Side-chain swaps in a minibinder against an XkdX family protein

The target was an XkdX family protein from Bacillales, possibly a single domain of it: MILGFRTSTYARDIYLYGNRTFAQVPVEYTEPIKEYAANTFSDAQLLSALTNGWVTQQEYDDTLAYKAV

The starting binder had 93 residues: SRARREQLKERLRNQFRDFREEVRNNTEEAIDQFVELLNYEARVYGIDALLDLFAEFREKAAEIAKGGGEESERAFERLLSETESRAIRILDQ

Backbone model:
Amino acid sequence: MILGFRTSTYARDIYLYGNRTFAQVPVEYTEPIKEYAANTFSDAQLLSALTNGWVTQQEYDDTLAYKAV
Amino acid sequence: SRARREQLKERLRNQFRDFREEVRNNTEEAIDQFVELLNYEARVYGIDALLDLFAEFREKAAEIAKGGGEESERAFERLLSETESRAIRILDQ
């Protein structure tokens, strides 16, 4: 079961704090984290995570795809 | 270190806040996953007193879950608040 408090915790760690990677979360949380980050963090925060090397280019691109409407 | 303890305090505050937003729809599985997440934090930061606290939380939460209605909901919110406060006090020592 996917829970919001786990999703938000993982998303902050990955995109804001850089102390957890997508390899360090349960695989079923991967897409929920990207969707949460896209809907919650600014474009600058998402780009900073990529620039800092906390997420891969693919993970960053996948996340931005959730912002596309 | 003090910096690590301040970091953990902020992490726990966020996790308790986010879990409270789910408490109205909580299940035994949600409580179990919350405790699992809290225990992970305690282990990563190496603070065994938090493991004891969160084990106590799990036992008390299970007992409250045997009840029902508004009284059980109020008791659970008190338990969450008390557990968070105790965790902060452990980290402040």
């Amino acid at each position: 079961m996917i829970l919001g408090f786990r999703t938000s915790t993982y998303a902050r760690d990955i995109y804001l704090y850089g102390n957890r990677t997508f390899a360090q979360v349960p695989v079923e949380y991967t897409e929920p984290i990207k969707e949460y980050a896209a809907n919650t963090f600014s474009d600058a925060q998402l780009l900073s995570a990529l620039t800092n090397g906390w997420v891969t280019q693919q993970e960053y691109d996948d996340t931005l795809a959730y912002k596309a409407v | 270190s003090r910096a690590r303890r301040e970091q953990l305090k902020e992490r726990l505050r966020n996790q308790f806040r986010d879990f409270r937003e789910e408490v109205r729809n909580n299940t035994e599985e949600a409580i179990d996953q919350f405790v699992e997440l809290l225990n992970y934090e305690a282990r990563v930061y190496g603070i065994d007193a938090l493991l004891d606290l969160f084990a106590e939380f799990r036992e008390k939460a299970a007992e409250i879950a045997k009840g029902g209605g508004e009284e059980s909901e109020r008791a659970f919110e008190r338990l969450l608040s008390e557990t968070e406060s105790r965790a902060i006090r452990i980290l402040d020592q």

The site comprised a helical stretch of the target, including Gly4, Phe5, Arg6, Ser8, Thr9, Arg12, Asp13 and Tyr17, and nearby loop residues such as Leu3, Asn19 and Arg20. The binder faced it with its first two helices. All structures and outcomes here were computed rather than measured, and real binding may differ.

1. The first mutant changed binder aspartate 18 to threonine, and predicted binding dropped. From helix 1, Asp18 had touched target Phe5, hydrogen-bonded to target Ser8 and formed a salt bridge with target Arg12. The mutant could not be placed reliably on the target, so its contacts were unknown, but losing the carboxylate was a likely cause. Asp18 stayed.

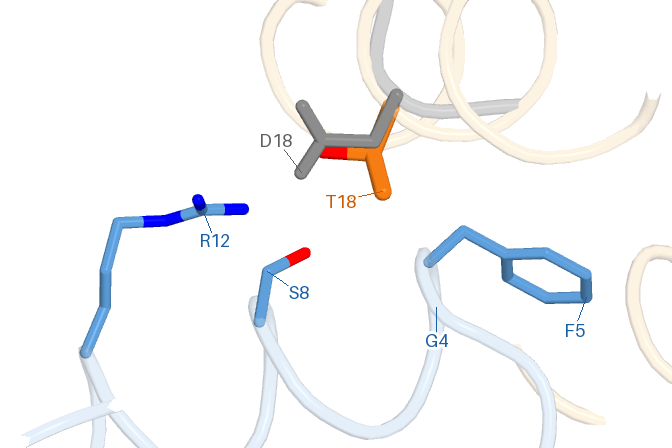
Aspartate 18 to threonine is overlaid on the earlier pose, with the old side chain gray, the new one orange, and target Gly4, Phe5, Ser8 and Arg12 blue. Only one of the repeated predictions is pictured each time, with dashes for its possible hydrogen bonds; the discussion ignores those that don't recur across predictions.

2. There was reason to expect that swapping binder asparagine 14 to leucine made binding much stronger. Both side chains lay against target Arg12 from helix 1, but leucine probably made a better nonpolar partner for the arginine's hydrocarbon stem. Binder Arg11, Leu37 and Tyr40 also gained contacts with target Tyr17, Arg6 and Arg20, respectively, and binder Arg11 no longer sat near the like charge of target Arg20. This became the best design so far.

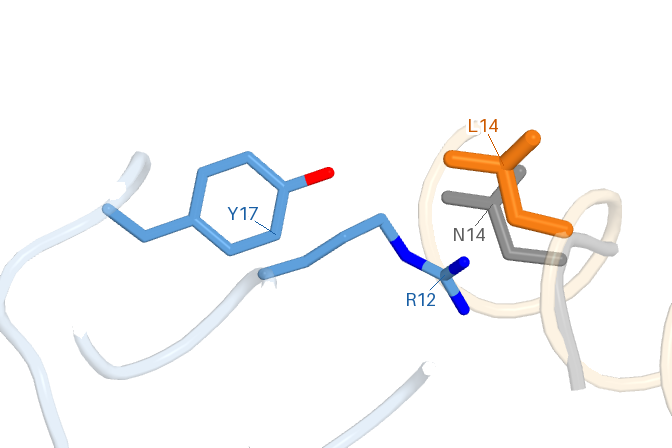
Asparagine 14 to leucine is shown with target Arg12 and Tyr17.

3. With binder arginine 11 changed to tyrosine, the interaction was predicted to be disfavoured. This helix 1 position still touched target Tyr17, while its salt bridge to target Asp13 became a hydrogen bond and a packing contact. The broad, rigid ring may have fitted poorly here, and the swap was dropped.

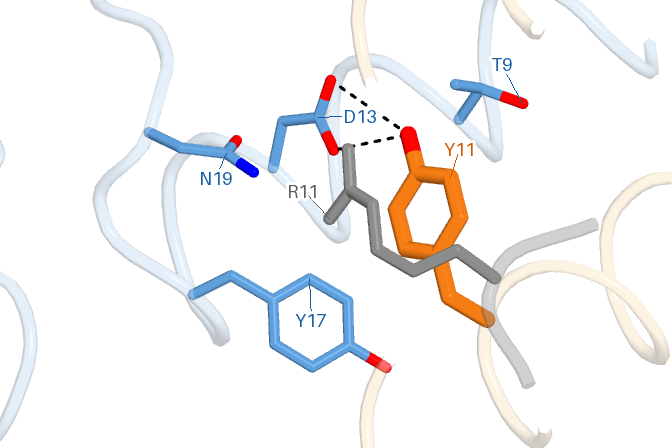
Arginine 11 to tyrosine is shown with target Thr9, Asp13, Tyr17 and Asn19.

4. Swapping binder glutamate 29 to arginine lowered modelled binding. Glu29, in helix 2, had rested against target Met1, which arginine hardly reached. A new contact between binder Val23 and target Phe5 apparently did not compensate, and Glu29 was kept.

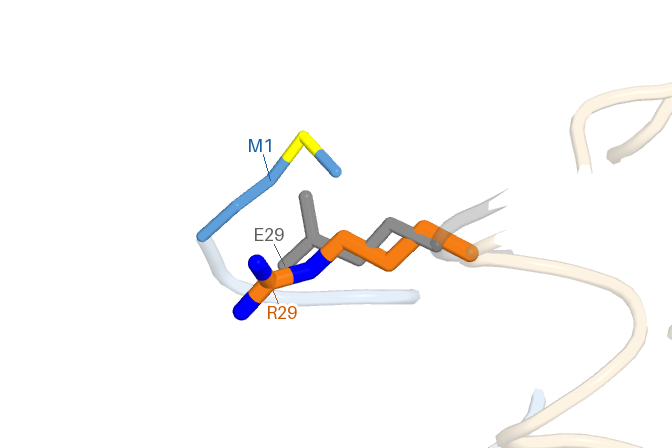
Glutamate 29 to arginine appears beside target Met1.

5. Changing binder glutamate 29 to tyrosine was expected to weaken binding. The ring reached target Leu3 as well as Met1, but binder Arg11 lost contact with target Tyr17, as did binder Tyr40 with target Arg20. Both replacements at position 29 added bulk and removed a negative charge, and either change might have mattered. Glutamate again stayed.

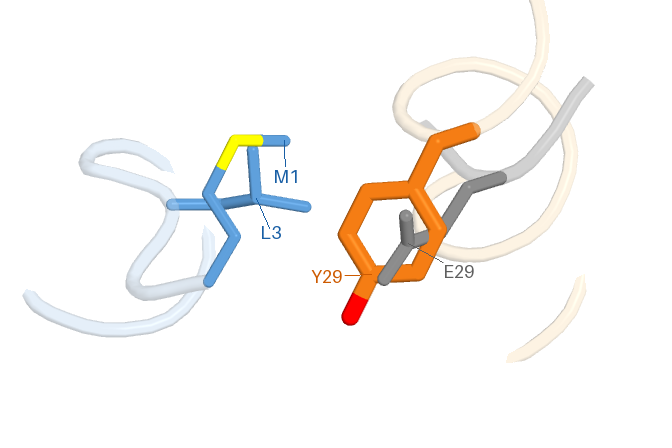
Glutamate 29 to tyrosine appears beside target Met1 and Leu3.

6. In the mutant taking binder aspartate 18 to valine, the computed interaction was strongly disfavoured. Valine still touched target Phe5 but could neither hydrogen-bond to target Ser8 nor pair with target Arg12, and binder Gln15 lost contact with target Thr9. Gains elsewhere, including a salt bridge from binder Glu36 to target Arg6, did not rescue it. Together with the threonine result, this suggested that the carboxylate mattered, and Asp18 was retained.

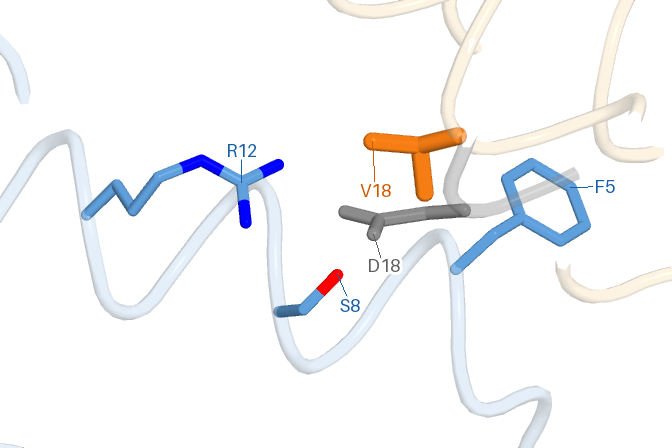
Aspartate 18 to valine is drawn with target Phe5, Ser8 and Arg12.

7. When binder glutamate 22 was swapped to serine, predicted binding held steady. Glu22, in helix 1, had lain against target Leu3, Gly4 and Phe5 and hydrogen-bonded to the backbone at Gly4 and Phe5. Serine kept the Gly4 contact and the Phe5 backbone bond, while binder Val23 met target Phe5, which perhaps sufficed. The swap was not carried forward.

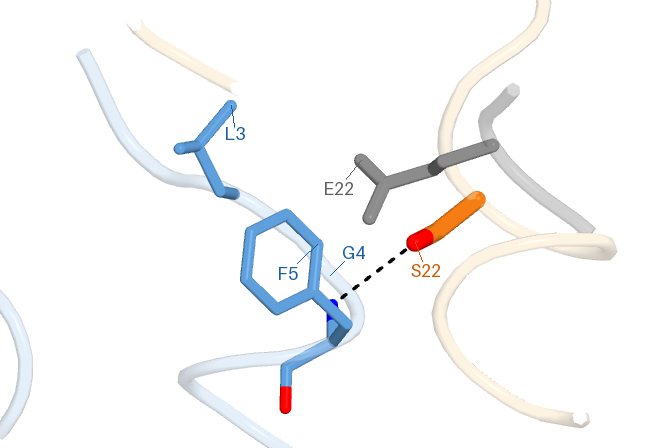
Glutamate 22 to serine is drawn with target Leu3, Gly4 and Phe5.

8. There was reason to expect weaker binding from changing binder glutamate 22 to tryptophan. The ring covered target Leu3, Gly4 and Phe5 but made no hydrogen bonds to their backbone. Set beside serine, this implied that bonding to the backbone at the start of the target helix counted for more than bulk. Glu22 remained.

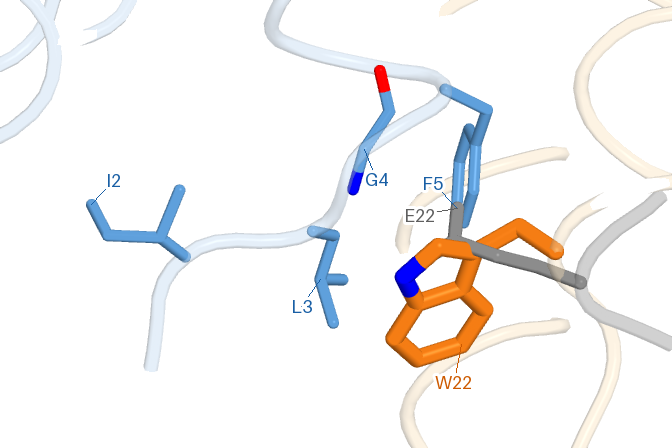
Glutamate 22 to tryptophan is shown with target Ile2, Leu3, Gly4 and Phe5.

9. With binder phenylalanine 34 swapped to tyrosine, the modelled interaction was disfavoured. Either ring met target Phe5 from helix 2, but in the mutant binder Gln15 lost contact with target Thr9. The added hydroxyl may have been hard to accommodate in nonpolar surroundings, and Phe34 was kept.

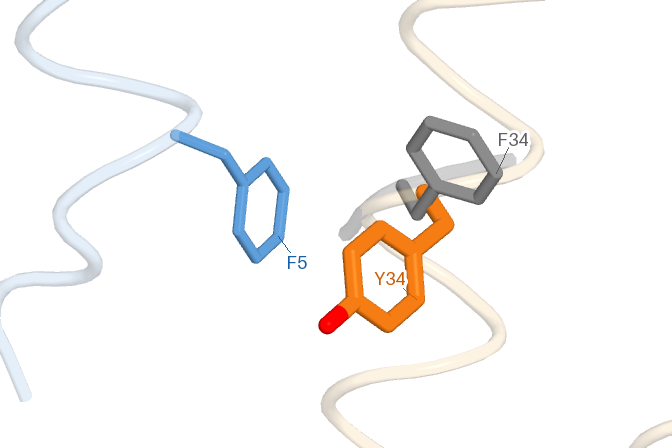
Phenylalanine 34 to tyrosine appears beside target Phe5.

10. Swapping binder alanine 30 to methionine raised predicted binding. Both residues, in helix 2, only grazed target Leu3 and Phe5, and binder Gln33 lost its contact with target Leu3, so the contacts did not explain the gain. Met30 joined Leu14 in the best design so far.

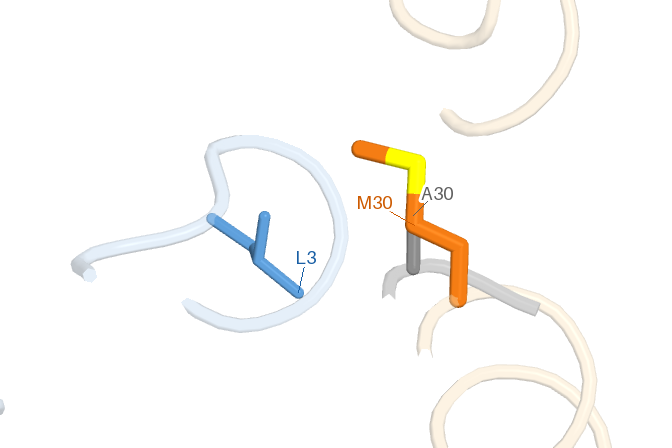
Alanine 30 to methionine appears beside target Leu3.

11. Changing binder tyrosine 40 to serine was expected to make binding weaker. From helix 2, Tyr40 had hydrogen-bonded to the backbone of target Asn19 and leaned on target Arg20. Serine made no lasting contact, probably because it was too short. Among other shifts, binder Leu37 lost target Tyr10 and binder Arg11 lost target Tyr17. The swap was discarded.

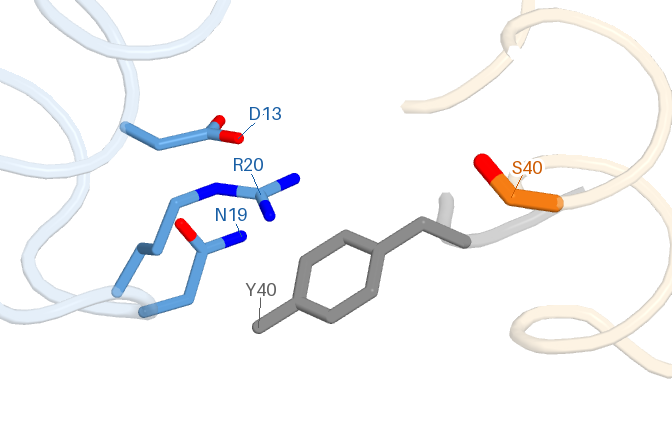
Tyrosine 40 to serine is drawn with target Asp13, Asn19 and Arg20.

12. In the mutant taking binder arginine 11 to lysine, the interaction was predicted to be essentially unaffected. In the best design so far, Arg11 touched only target Tyr17. Lysine kept that contact and added a salt bridge to target Asp13, suggesting that this charge pair was worth little overall. Lysine was not adopted.

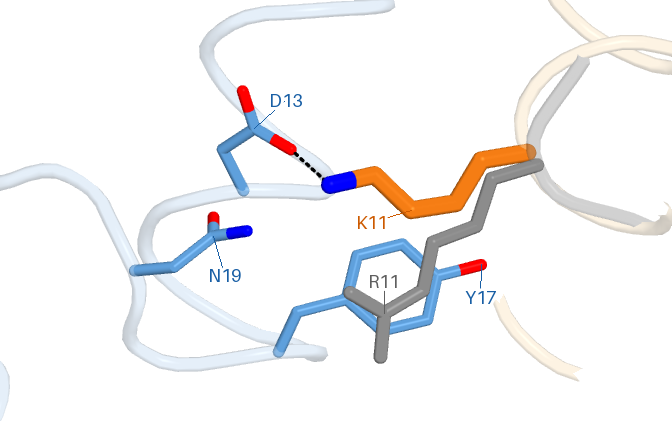
Arginine 11 to lysine is drawn with target Asp13, Tyr17 and Asn19.

13. When binder methionine 30 was swapped to glutamine, computed binding fell. Glutamine actually made firmer contact with target Leu3, and binder Gln33 regained its own. Since glutamine and methionine are similar in length, the polar amide was plausibly the poorer match for this hydrophobic patch. Met30 stayed.

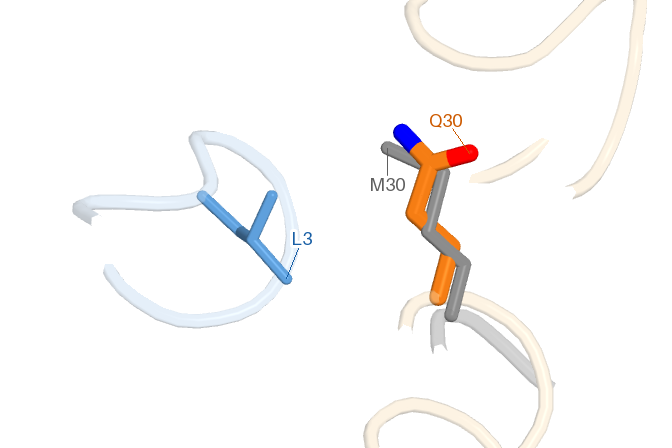
Methionine 30 to glutamine is shown with target Leu3.

14. There was reason to expect that swapping binder glutamine 33 to leucine strengthened binding. Gln33, in helix 2, had both touched and hydrogen-bonded to target Arg6, whereas leucine simply lay against it. An exposed hydrogen bond competes with water, so covering the arginine's stem may have been worth more. Leu33 was carried forward.

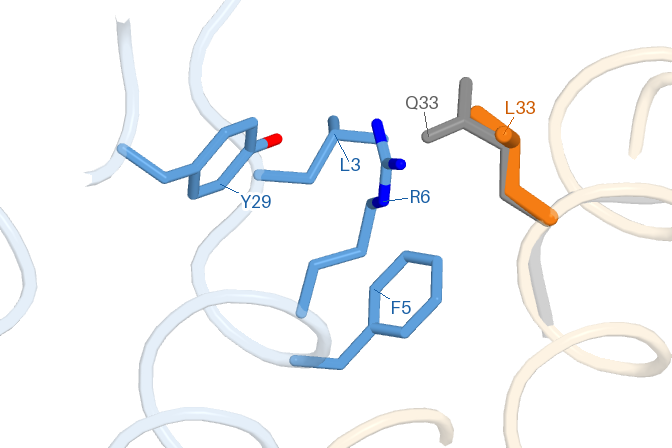
Glutamine 33 to leucine is shown with target Leu3, Phe5, Arg6 and Tyr29.

15. With binder arginine 11 changed to isoleucine, the modelled interaction was favoured. Isoleucine preserved the contact with target Tyr17, and binder Gln7 now reached that residue too. A compact aliphatic group seemed to suit this spot better than arginine, lysine or tyrosine. Ile11 entered the best design so far.

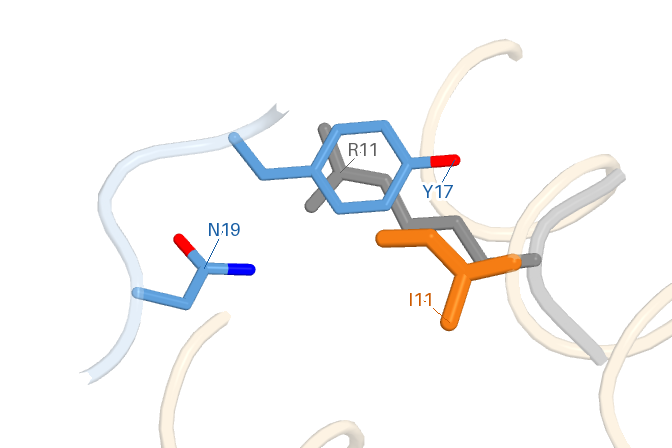
Arginine 11 to isoleucine appears beside target Tyr17 and Asn19.

16. Swapping binder glutamine 15 to tyrosine sharply lowered predicted binding. Both side chains met target Thr9 from helix 1, so the contacts alone did not account for the loss. The ring may have been too large for this central position, and Gln15 was kept.

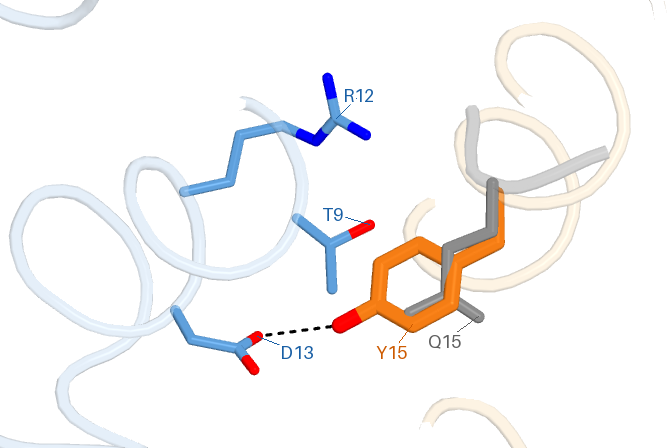
Glutamine 15 to tyrosine is drawn with target Thr9, Arg12 and Asp13.

17. Changing binder tyrosine 40 to phenylalanine was expected to make binding neither stronger nor weaker. The ring still rested on target Asn19 and Arg20, although the hydrogen bond to the Asn19 backbone was gone. Read with the serine mutant, this pointed to the ring as the useful part. Tyr40 remained.

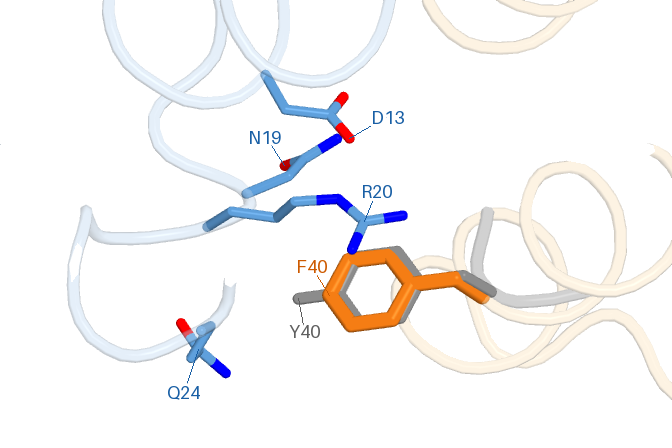
Tyrosine 40 to phenylalanine is shown with target Asp13, Asn19, Arg20 and Gln24.

18. In the mutant taking binder glutamate 41 to histidine, the computed interaction was about unchanged. Glu41, in helix 2, had sat near the like charge of target Asp13 while hydrogen-bonding to target Asn19. Histidine instead touched and hydrogen-bonded to that aspartate, and binder Glu10 gained a bond to target Tyr17. Gains and losses may have cancelled, and the swap was not kept.

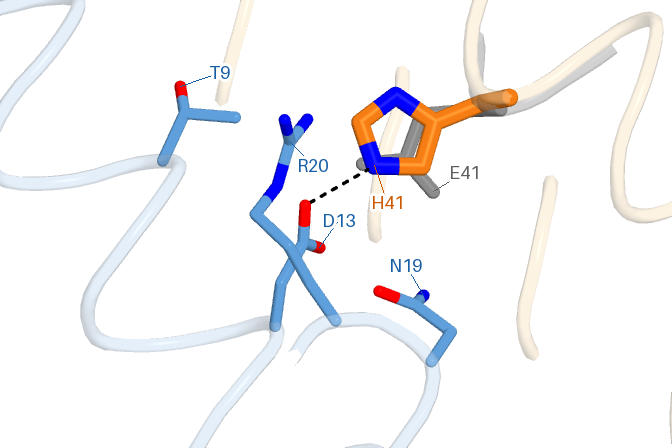
Glutamate 41 to histidine is shown with target Thr9, Asp13, Asn19 and Arg20.

The best design overall was mutant 15, which combined arginine 11 to isoleucine, asparagine 14 to leucine, alanine 30 to methionine and glutamine 33 to leucine. It was predicted to bind far better than the start, with a confidently modelled interface.

Its sequence was: SRARREQLKEILRLQFRDFREEVRNNTEEMIDLFVELLNYEARVYGIDALLDLFAEFREKAAEIAKGGGEESERAFERLLSETESRAIRILDQ

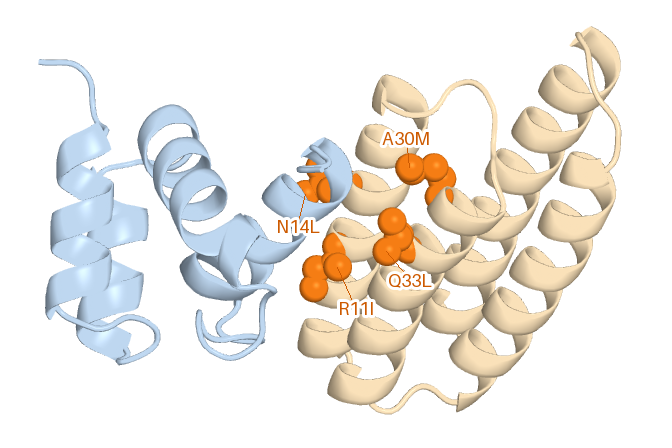
The whole final complex is shown with the target pale blue, the binder pale orange and the side chains that differ from the start as orange spheres.

Against this target, the predictions favoured a few polar anchors surrounded by nonpolar contacts. The anchors were binder Asp18, engaging target Ser8 and Arg12, and a residue at 22, glutamate or serine, able to hydrogen-bond to the target backbone. Around them, the preferred binder residues were leucines at 14 and 33 against target Arg12 and Arg6, isoleucine at 11 against target Tyr17, methionine at 30 near target Leu3, and an aromatic ring at 40 against target Asn19 and Arg20. Binder Phe19, Val23, Phe34 and Leu37 gathered around target Phe5, though of these only Phe34 was varied.

The predictions disfavoured removing the binder's carboxylate at 18 or its ring at 40, placing tyrosine at 11, 15, 29 or 34, and using tryptophan at 22, arginine at 29 or glutamine at 30. New polar bonds to target Asp13 brought no predicted gain, whereas every swap that was kept put a nonpolar, nonaromatic side chain at the interface.